# Editing a nanobody against a DUF3343 protein

A single arginine appears in the target sequence, on a strand where it is followed by a valine, a methionine and a proline. That strand, its neighbor and a nearby helix formed the site studied here, on a DUF3343 domain-containing protein from Oceanirhabdus.

Target sequence: MDKIYLITFKNTHDAIKGESIANKKNVKVRVMPTPTKITKSCGISLEMNHENMLILKEEIKKEKMNINNIYLIKNGEYISSEIDNI

Starting nanobody: QVQLVESGGGLVRTGGSLRLSCAASGSISGMATVKWYRQAPGLQREWIATIIIPSYTNYASSVEGRFTGSRENEETVYLYLNNLEPEDTAVYYCEVELFPTRETYWGQGTQVTVSS

Structure prediction before any mutation:
């Protein structure tokens, strides 16, 4: 079972910092345009698998990474996810 | 069904400038990520730039500060080449990845030649 997550950001500055943190932690993420189904407020998002999401979860909880929302991608849909339930 | 055409290459003197363009043909209306690569004779293809949105661009250290990528619209992306040196001589390619399909397309390349 390989769950895929999307992290969104309120602005591009936070997204760029998030990507930098992921790189520093050797976490493989895909930088992509934010899906229009979600919002147009920030243009980029980070996509990663479950293992990599768990690593970034620690950075998010420590407030080192400033995010907007987390989504589980399931059957082409984006399901809002609480960080504590990951 | 997307065809990419690079253009704007040519012969230029050291210190000169060029504007490359990457134009899509066919039905492209989705979100896209654009990357630029170059390949000098006898060398491996080298990544030089990524453009996702106007406020998110990244450059290889070899070109940072001299090259600037820009998206004019949903159909055309430019790469501005400034302060060109002979080592910038190469065939320049654009790559487009479309979302959500993640289909990837390449152009045929445009030659840039920088004379001393």
């Amino acid at each position: 079972m390989d769950k895929i997550y999307l992290i969104t950001f309120k602005n591009t500055h936070d997204a760029i910092k998030g990507e930098s943190i992921a790189n520093k932690k050797n976490v493989k993420v895909r930088v992509m345009p934010t899906p229009t189904k979600i919002t147009k407020s920030c243009g980029i998002s980070l996509e990663m698998n479950h293992e990599n999401m768990l690593i970034l979860k620690e950075e998010i909880k420590k407030e080192k990474m400033n995010i907007n929302n987390i989504y589980l991608i399931k059957n082409g849909e984006y399901i809002s996810s609480e960080i504590d339930n990951i | 069904q997307v065809q990419l055409v690079e253009s704007g290459g040519g012969l230029v003197r050291t210190g000169g400038s060029l504007r490359l363009s990457c134009a899509a043909s066919g039905s492209i209306s989705g979100m896209a990520t654009v990357k630029w690569y170059r390949q000098a004779p006898g060398l491996q293809r080298e990544w030089i730039a990524t453009i996702i949105i106007p406020s998110y661009t990244n450059y290889a250290s070899s070109v940072e500060g001299r090259f600037t990528g820009s998206r004019e619209n949903e159909e055309t992306v430019y790469l501005y080449l400034n302060n060109l040196e002979p080592e910038d001589t190469a065939v320049y390619y654009c790559e487009v990845e479309l979302f959500p399909t993640r289909e990837t397309y390449w152009g045929q390349g445009t030659q840039v030649t920088v004379s001393s």

Every structure and effect described here was computed rather than measured, with each outcome resting on a model's assessment of the predicted interface. Numbering runs sequentially along each chain and follows no antibody scheme. Residues belong to the nanobody unless marked as the target's.

The starting design served as the first lead. Its CDR2 loop lay against the target's helix and strands, while Met31 in CDR1 and Phe99 in CDR3 met target Pro33. Also in CDR3, Glu97 and Arg102 formed salt bridges with target Arg30 and Glu47, respectively.

## Design 1

Thr33Ala, Ile53Leu and Asn58Asp came first. Thr33 had grazed target Pro33, Ile53 had rested on target Gly43 and Ile44, and Asn58 had lacked a steady partner. The design ranked lower than the start. The model could not place it reliably, leaving the cause open.

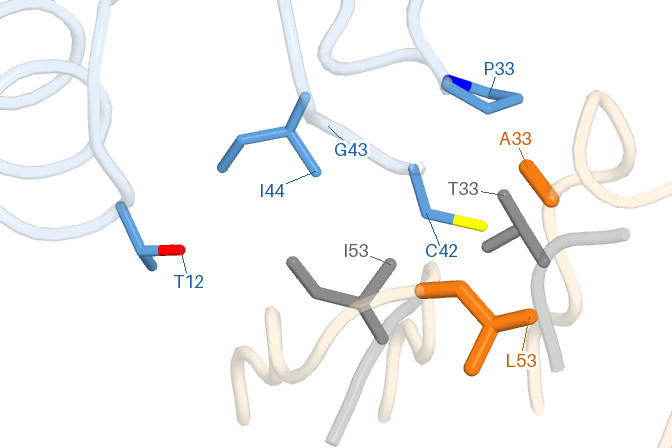
Ile53Leu and Thr33Ala near target Pro33, Gly43 and Ile44, with old side chains gray, new ones orange and target residues blue. The close-ups each come from a single predicted structure, whose polar contacts are dashed; only those that persist from model to model count as bonds in the text.

## Design 2

Ser55His and Tyr56Asn changed adjacent CDR2 residues. Ser55 had hydrogen-bonded to target Thr12, while Tyr56 had lain against target Ile16, Val31 and Ile44 and bonded to target Glu19. The calculation disfavored the pair and gave no dependable pose. Losing the large ring was a plausible cause, though not an isolated one.

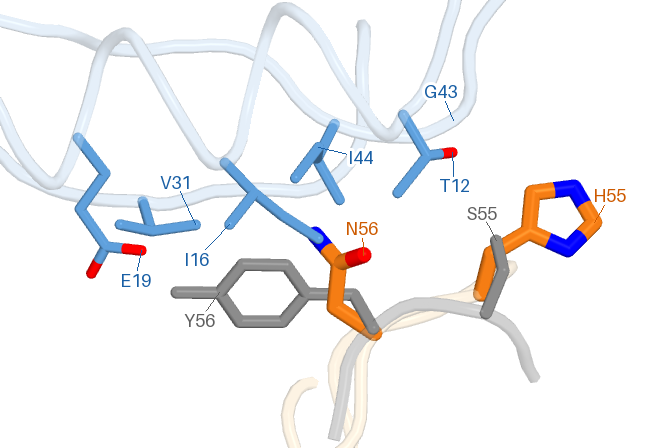
Tyr56Asn and Ser55His, overlaid on the earlier pose, near target Thr12, Ile16 and Glu19.

## Design 3

Ile52Leu altered a CDR2 residue that touched target Val31, Pro33 and Ile44, and Ser55Ala removed the hydroxyl bonded to target Thr12. This was a far better predicted binder and became the current lead.

The nanobody shifted. Leu52 now rested on target Met32 and Pro33, while Ala55 and Ile53 had no steady contacts. Thr33 and Lys35 gained hydrogen bonds to the backbone of target Val31 and Val29, respectively, and framework Trp47 met target Asn23. The gain probably came from this new seating, which could not be assigned to either edit alone.

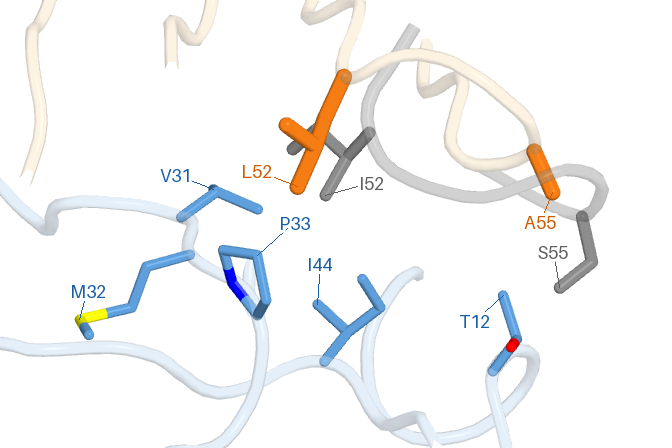
Ile52Leu and Ser55Ala near target Thr12, Met32 and Pro33.

## Design 4

Lys35Arg enlarged the CDR1 residue bonded to target Val29, and Glu97Met replaced a side chain that now only brushed target Val29, Arg30 and Val31. The design ranked below the current lead. Arg35 kept the backbone bond and added a salt bridge to target Glu19, and Met97 lay against target Arg30. However, Leu52 lost its packing, which may have outweighed those additions.

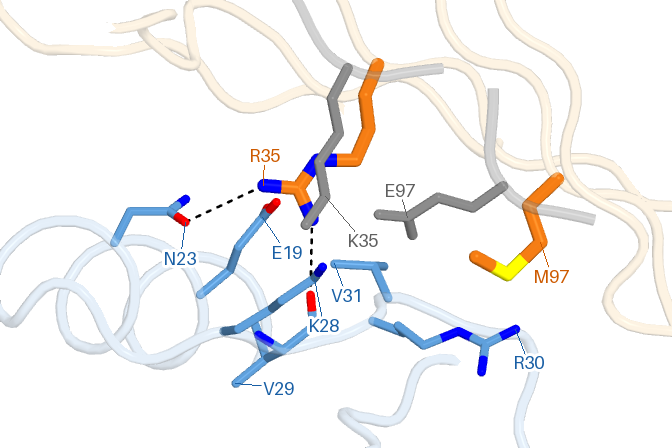
Lys35Arg and Glu97Met near target Glu19, Val29 and Arg30.

## Design 5

Lys35Val, Phe99Leu and Thr104Gln were combined. Lys35 had bonded to target Val29, Phe99 had covered target Met32, and Thr104 in CDR3 had skimmed target Arg30. The calculation strongly disfavored the result, and no reliable pose emerged. Valine's side chain cannot donate a hydrogen bond and leucine offers less surface than phenylalanine, so either could have contributed.

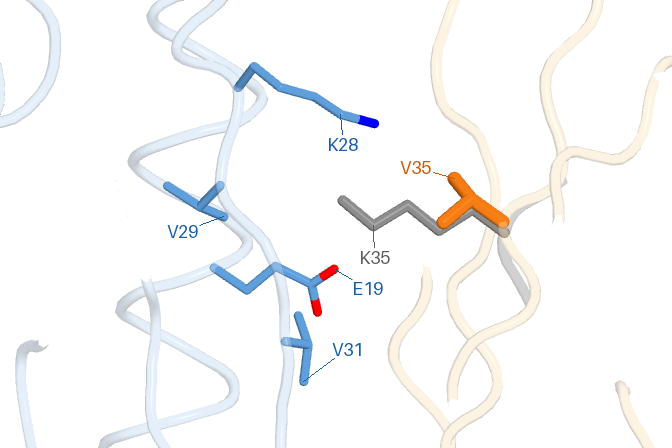
Lys35Val, overlaid on the earlier pose, near target Lys28 and Val29.

## Design 6

Thr50Tyr, Tyr56Met and Thr57Ile all fell in CDR2. Thr50 had bonded to target Glu19 and touched target Val31. Tyr56 had nestled among target Thr12, Ala15, Ile16, Val31 and Ile44, bonding to target Glu19 and the backbone of target Ala15. Thr57 had grazed target Ile16.

The design ranked far lower and could not be placed with confidence. Crowding at position 50 and loss of the hydrogen bonds at position 56 were both possible reasons.

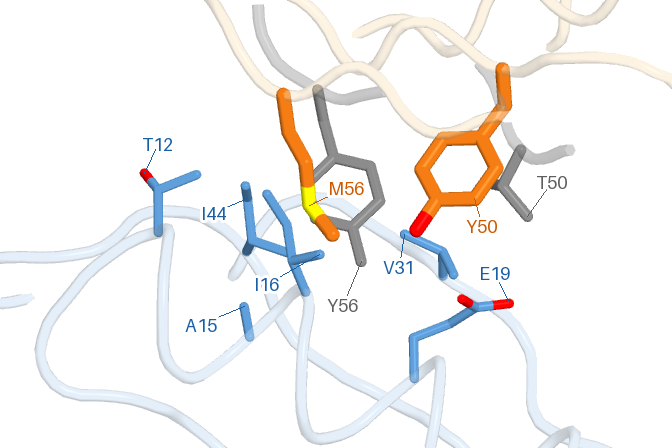
Tyr56Met and Thr50Tyr near target Ala15, Glu19 and Val31.

## Design 7

Tyr56Ile replaced the ring between the target's helix and strands, and Thr104Val changed a marginal contact with target Arg30. This was a much poorer predicted binder, with an uncertain pose. The tyrosine edit seemed the likelier cause, since isoleucine has neither its reach nor its hydroxyl.

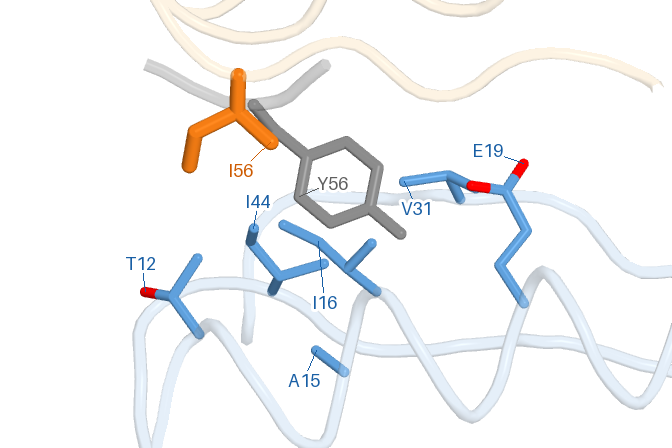
Tyr56Ile near target Ala15, Ile16 and Glu19.

## Design 8

Asn58Ser shortened a CDR2 residue that, since the shift, had lain against target Ile16 and bonded to its backbone and to target Glu19 and Ser20. The edit was disfavored. Ser58 kept only the bond to target Glu19, suggesting that it was too short to span these partners. Thr33 and Leu52 also lost their contacts, although Trp47 reached target Glu19 and Glu95 paired with target Arg30.

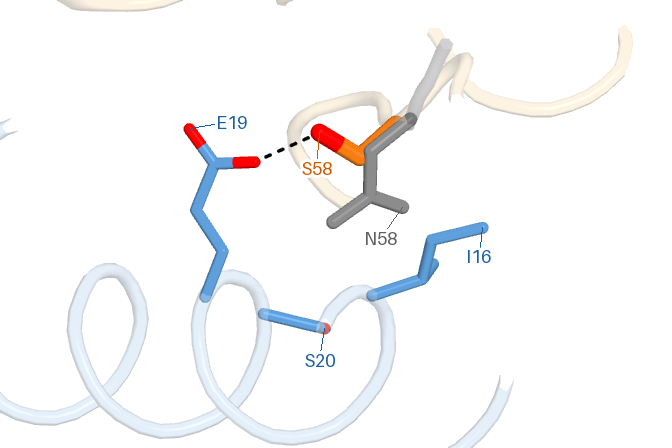
Asn58Ser beside target Ile16, Glu19 and Ser20.

## Design 9

Thr57Pro changed a residue with only a glancing contact to target Ile16. It ranked far below the current lead, without a trustworthy pose. Proline restricts the backbone and removes its amide hydrogen, so it may have displaced the flanking Tyr56 and Asn58.

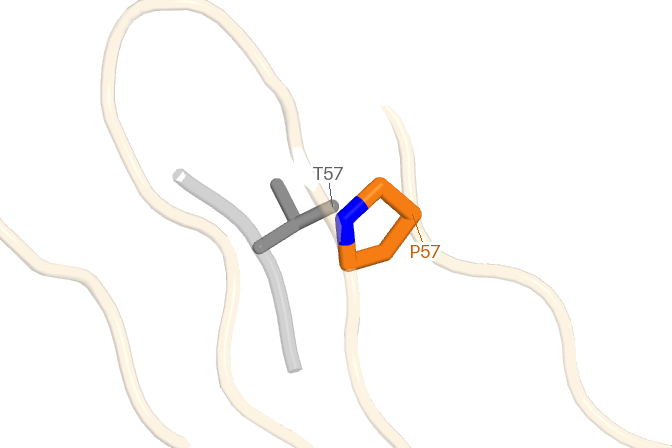
Thr57Pro, with no target residue close enough to draw.

## Design 10

Glu97Asn put a shorter, neutral side chain where glutamate had brushed target Val29, Arg30 and Val31. The calculation favored it, and it became the current lead. Asn97 only grazed target Arg30, so its own contacts did not explain the gain.

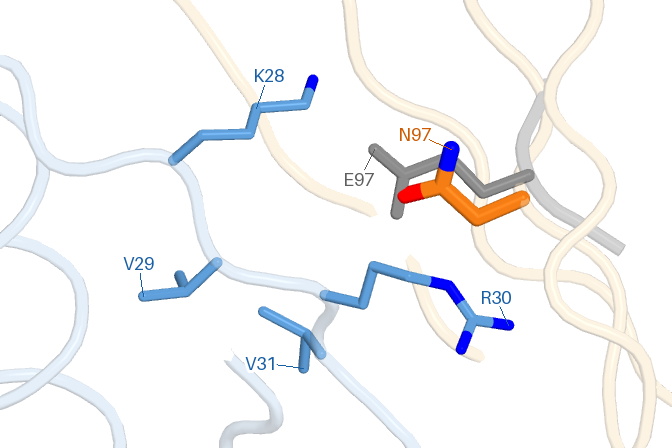
Glu97Asn near target Val29, Arg30 and Val31.

## Design 11

Thr50Val and Tyr56Val removed two hydroxyls bonded to target Glu19, while Phe99His changed a ring now lying along target Arg30 through Pro33. The design was strongly disfavored and had no reliable placement. Leaving the target's glutamate short of hydrogen-bond donors may have mattered, as may the loss of nonpolar surface.

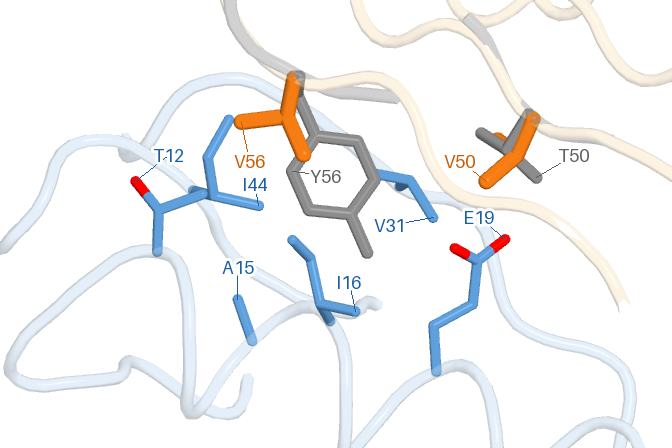
Tyr56Val and Thr50Val, overlaid on the earlier pose, near target Ile16, Glu19 and Val31.

## Design 12

Arg102His replaced a residue that leaned on target Arg30 and formed a salt bridge with target Glu47. It ranked lower. His102 still touched target Arg30, bonding to it through its own backbone, and hydrogen-bonded to target Glu47. Histidine is mostly neutral, so losing the charge pair was a likely cost. A salt bridge from Glu95 to target Lys28 also disappeared.

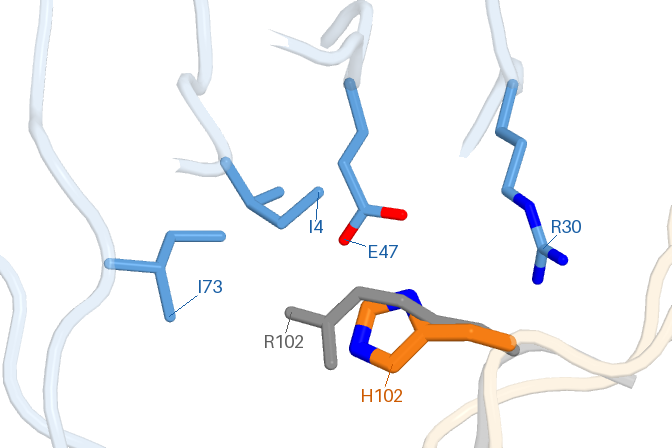
Arg102His near target Arg30 and Glu47.

## Design 13

Thr33Val, Leu52Val and Leu98Gln all faced one target strand. Thr33 had bonded to the backbone of target Val31, Leu52 had covered target Val31 through Pro33, and the Leu98 backbone had bonded to target Arg30. The result was a poorer predicted binder.

Val33 touched target Val31 without a hydrogen bond, Val52 moved to target Ile44, and Gln98 had no steady contact. Met31 gained target Pro33, but Tyr56 lost target Val31 and Glu95 lost its salt bridge. A looser fit along the strand was a plausible explanation.

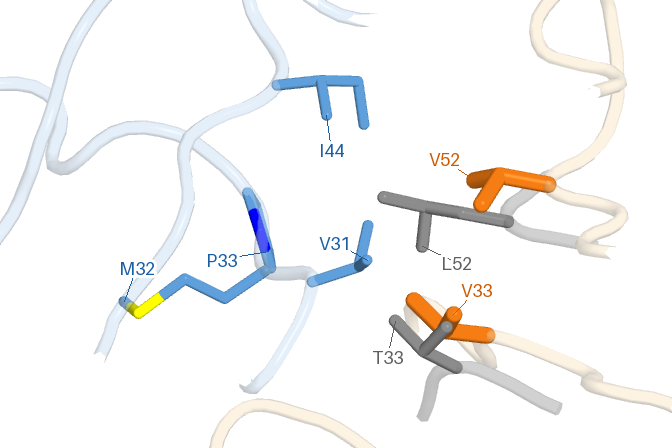
Leu52Val and Thr33Val near target Val31, Pro33 and Ile44.

## Design 14

Tyr56His alone changed the ring that sat among nonpolar target residues and bonded to target Ala15 and Glu19. The design ranked far lower. His56 retained only the contact with target Ile44, suggesting that a smaller, more polar ring could neither fill the space nor reach the hydrogen-bond partners.

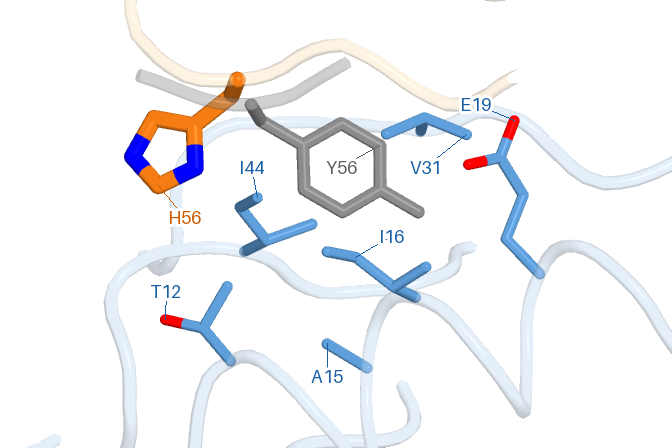
Tyr56His near target Ala15, Glu19 and Ile44.

## Design 15

Asn58Arg introduced a long, positive side chain where asparagine had bonded to target Ile16, Glu19 and Ser20. The calculation strongly disfavored it and found no convincing pose. Despite the nearby negative charge, arginine was probably too large to fit against the helix.

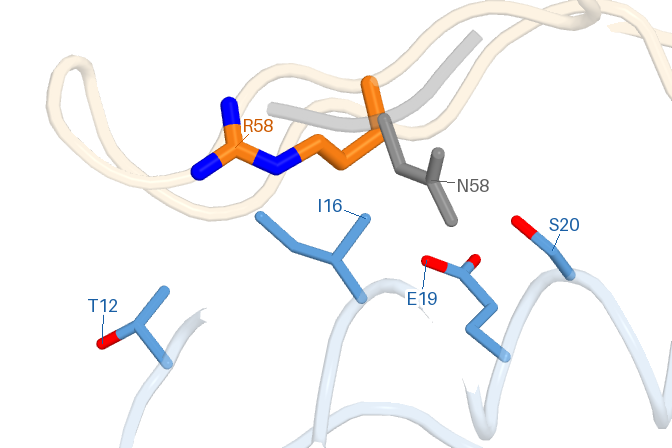
Asn58Arg near target Ile16, Glu19 and Ser20.

## Design 16

Leu52Ile and Asn97Glu restored two starting residues, alongside Leu98Met. Leu52 had covered target Val31 through Pro33, Asn97 had skimmed target Arg30, and the Leu98 backbone had bonded to that arginine. This was a far poorer predicted binder, with no dependable pose. Isoleucine branches closer to the backbone than leucine and may have suited the shifted seating less well, but the edits were not separated.

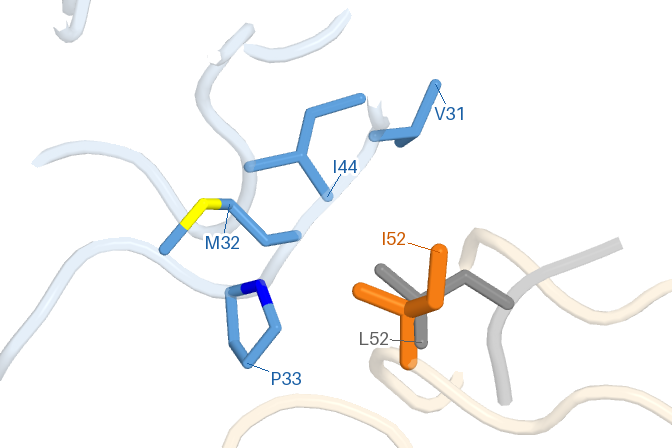
Leu52Ile near target Val31, Met32 and Pro33.

## Design 17

Met31Val changed a residue by now without a steady partner, and Thr50Tyr changed one touching target Glu19 and Val31. The design ranked much lower, and its placement was uncertain. As in design 6, tyrosine may have crowded position 50, though that edit was never tested alone.

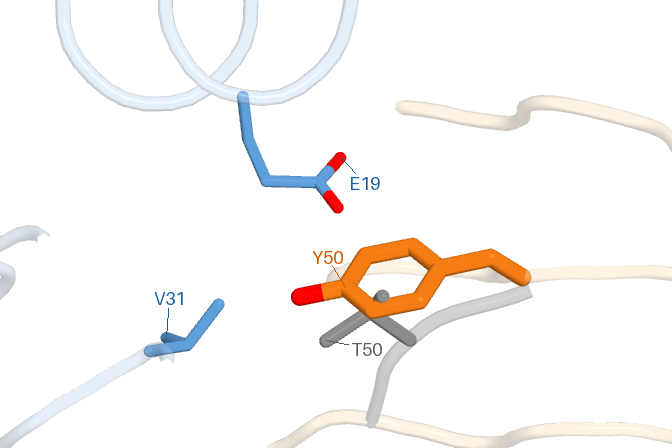
Thr50Tyr beside target Glu19 and Val31.

## Design 18

Ile53Asn, Thr57Leu and Thr104Asp altered peripheral positions. Ile53 and Thr104 had no steady contacts in the current lead, and Thr57 just reached target Ile16. The design ranked higher, and all three edits were kept.

Asp104 formed a salt bridge with target Arg30, while Asn53 stayed free, Leu57 still grazed target Ile16, and Thr50 lost its contact with target Val31. The new charge pair was a plausible contributor, but no variant isolated it.

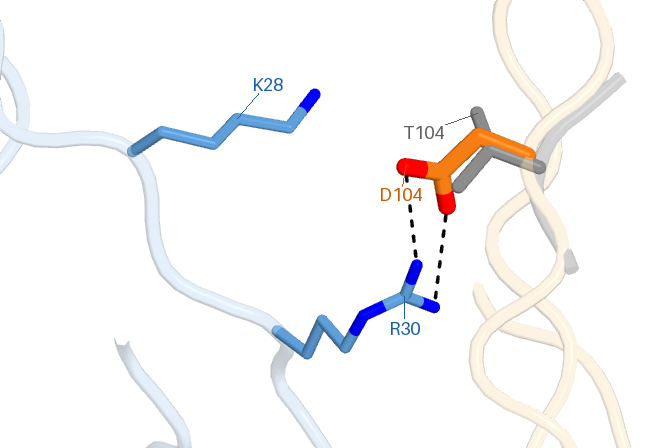
Thr104Asp near target Lys28 and Arg30.

## Design 19

Glu103His replaced a CDR3 residue in light contact with target Arg30. The ranking was essentially unchanged, so the current lead stayed. His103 touched the arginine just as lightly, suggesting that neither side chain contributed much.

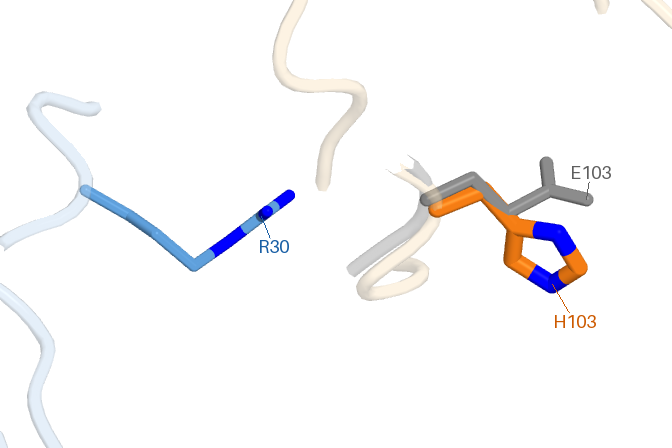
Glu103His near target Arg30.

## What the predictions favor

Design 18 was the best overall, a far better predicted binder than the start, with a confidently modelled interface. It carried Ile52Leu, Ile53Asn, Ser55Ala, Thr57Leu, Glu97Asn and Thr104Asp.

Final sequence: QVQLVESGGGLVRTGGSLRLSCAASGSISGMATVKWYRQAPGLQREWIATILNPAYLNYASSVEGRFTGSRENEETVYLYLNNLEPEDTAVYYCEVNLFPTREDYWGQGTQVTVSS

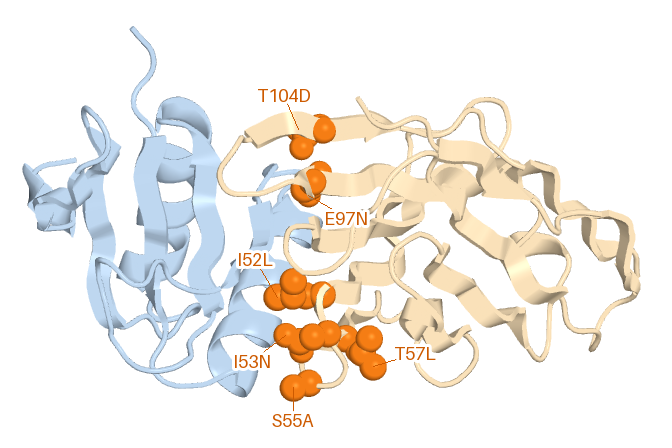
The final complex, with the target pale blue, the nanobody pale orange and side chains that differ from the start as orange spheres.

Against the target's helix, the predictions favored hydrogen-bonding side chains of closely matched size. Thr50, Tyr56 and Asn58 all bonded to target Glu19, and the tyrosine ring also covered nonpolar surface. Single edits gave direct support for tyrosine at 56 and asparagine at 58, while the case for a small hydroxyl-bearing residue at 50 rested on combined edits.

Along the target's strand, they favored the donors Thr33 and Lys35 facing the backbone, with nonpolar Leu52 and Phe99 over target Met32 and Pro33. Trp47 on target Asn23 and the Leu98 backbone bond to target Arg30 extended the interface. Complementary charges completed it, pairing Glu95 with target Lys28, Arg102 with target Glu47, and Asp104 with target Arg30.

The predictions argued against smaller residues at 56, serine or arginine at 58, proline at 57, histidine at 102 and, less certainly, bulk at 50. They preferred asparagine to glutamate at 97, and they did not favor designs that gained a salt bridge while losing the packing of Leu52.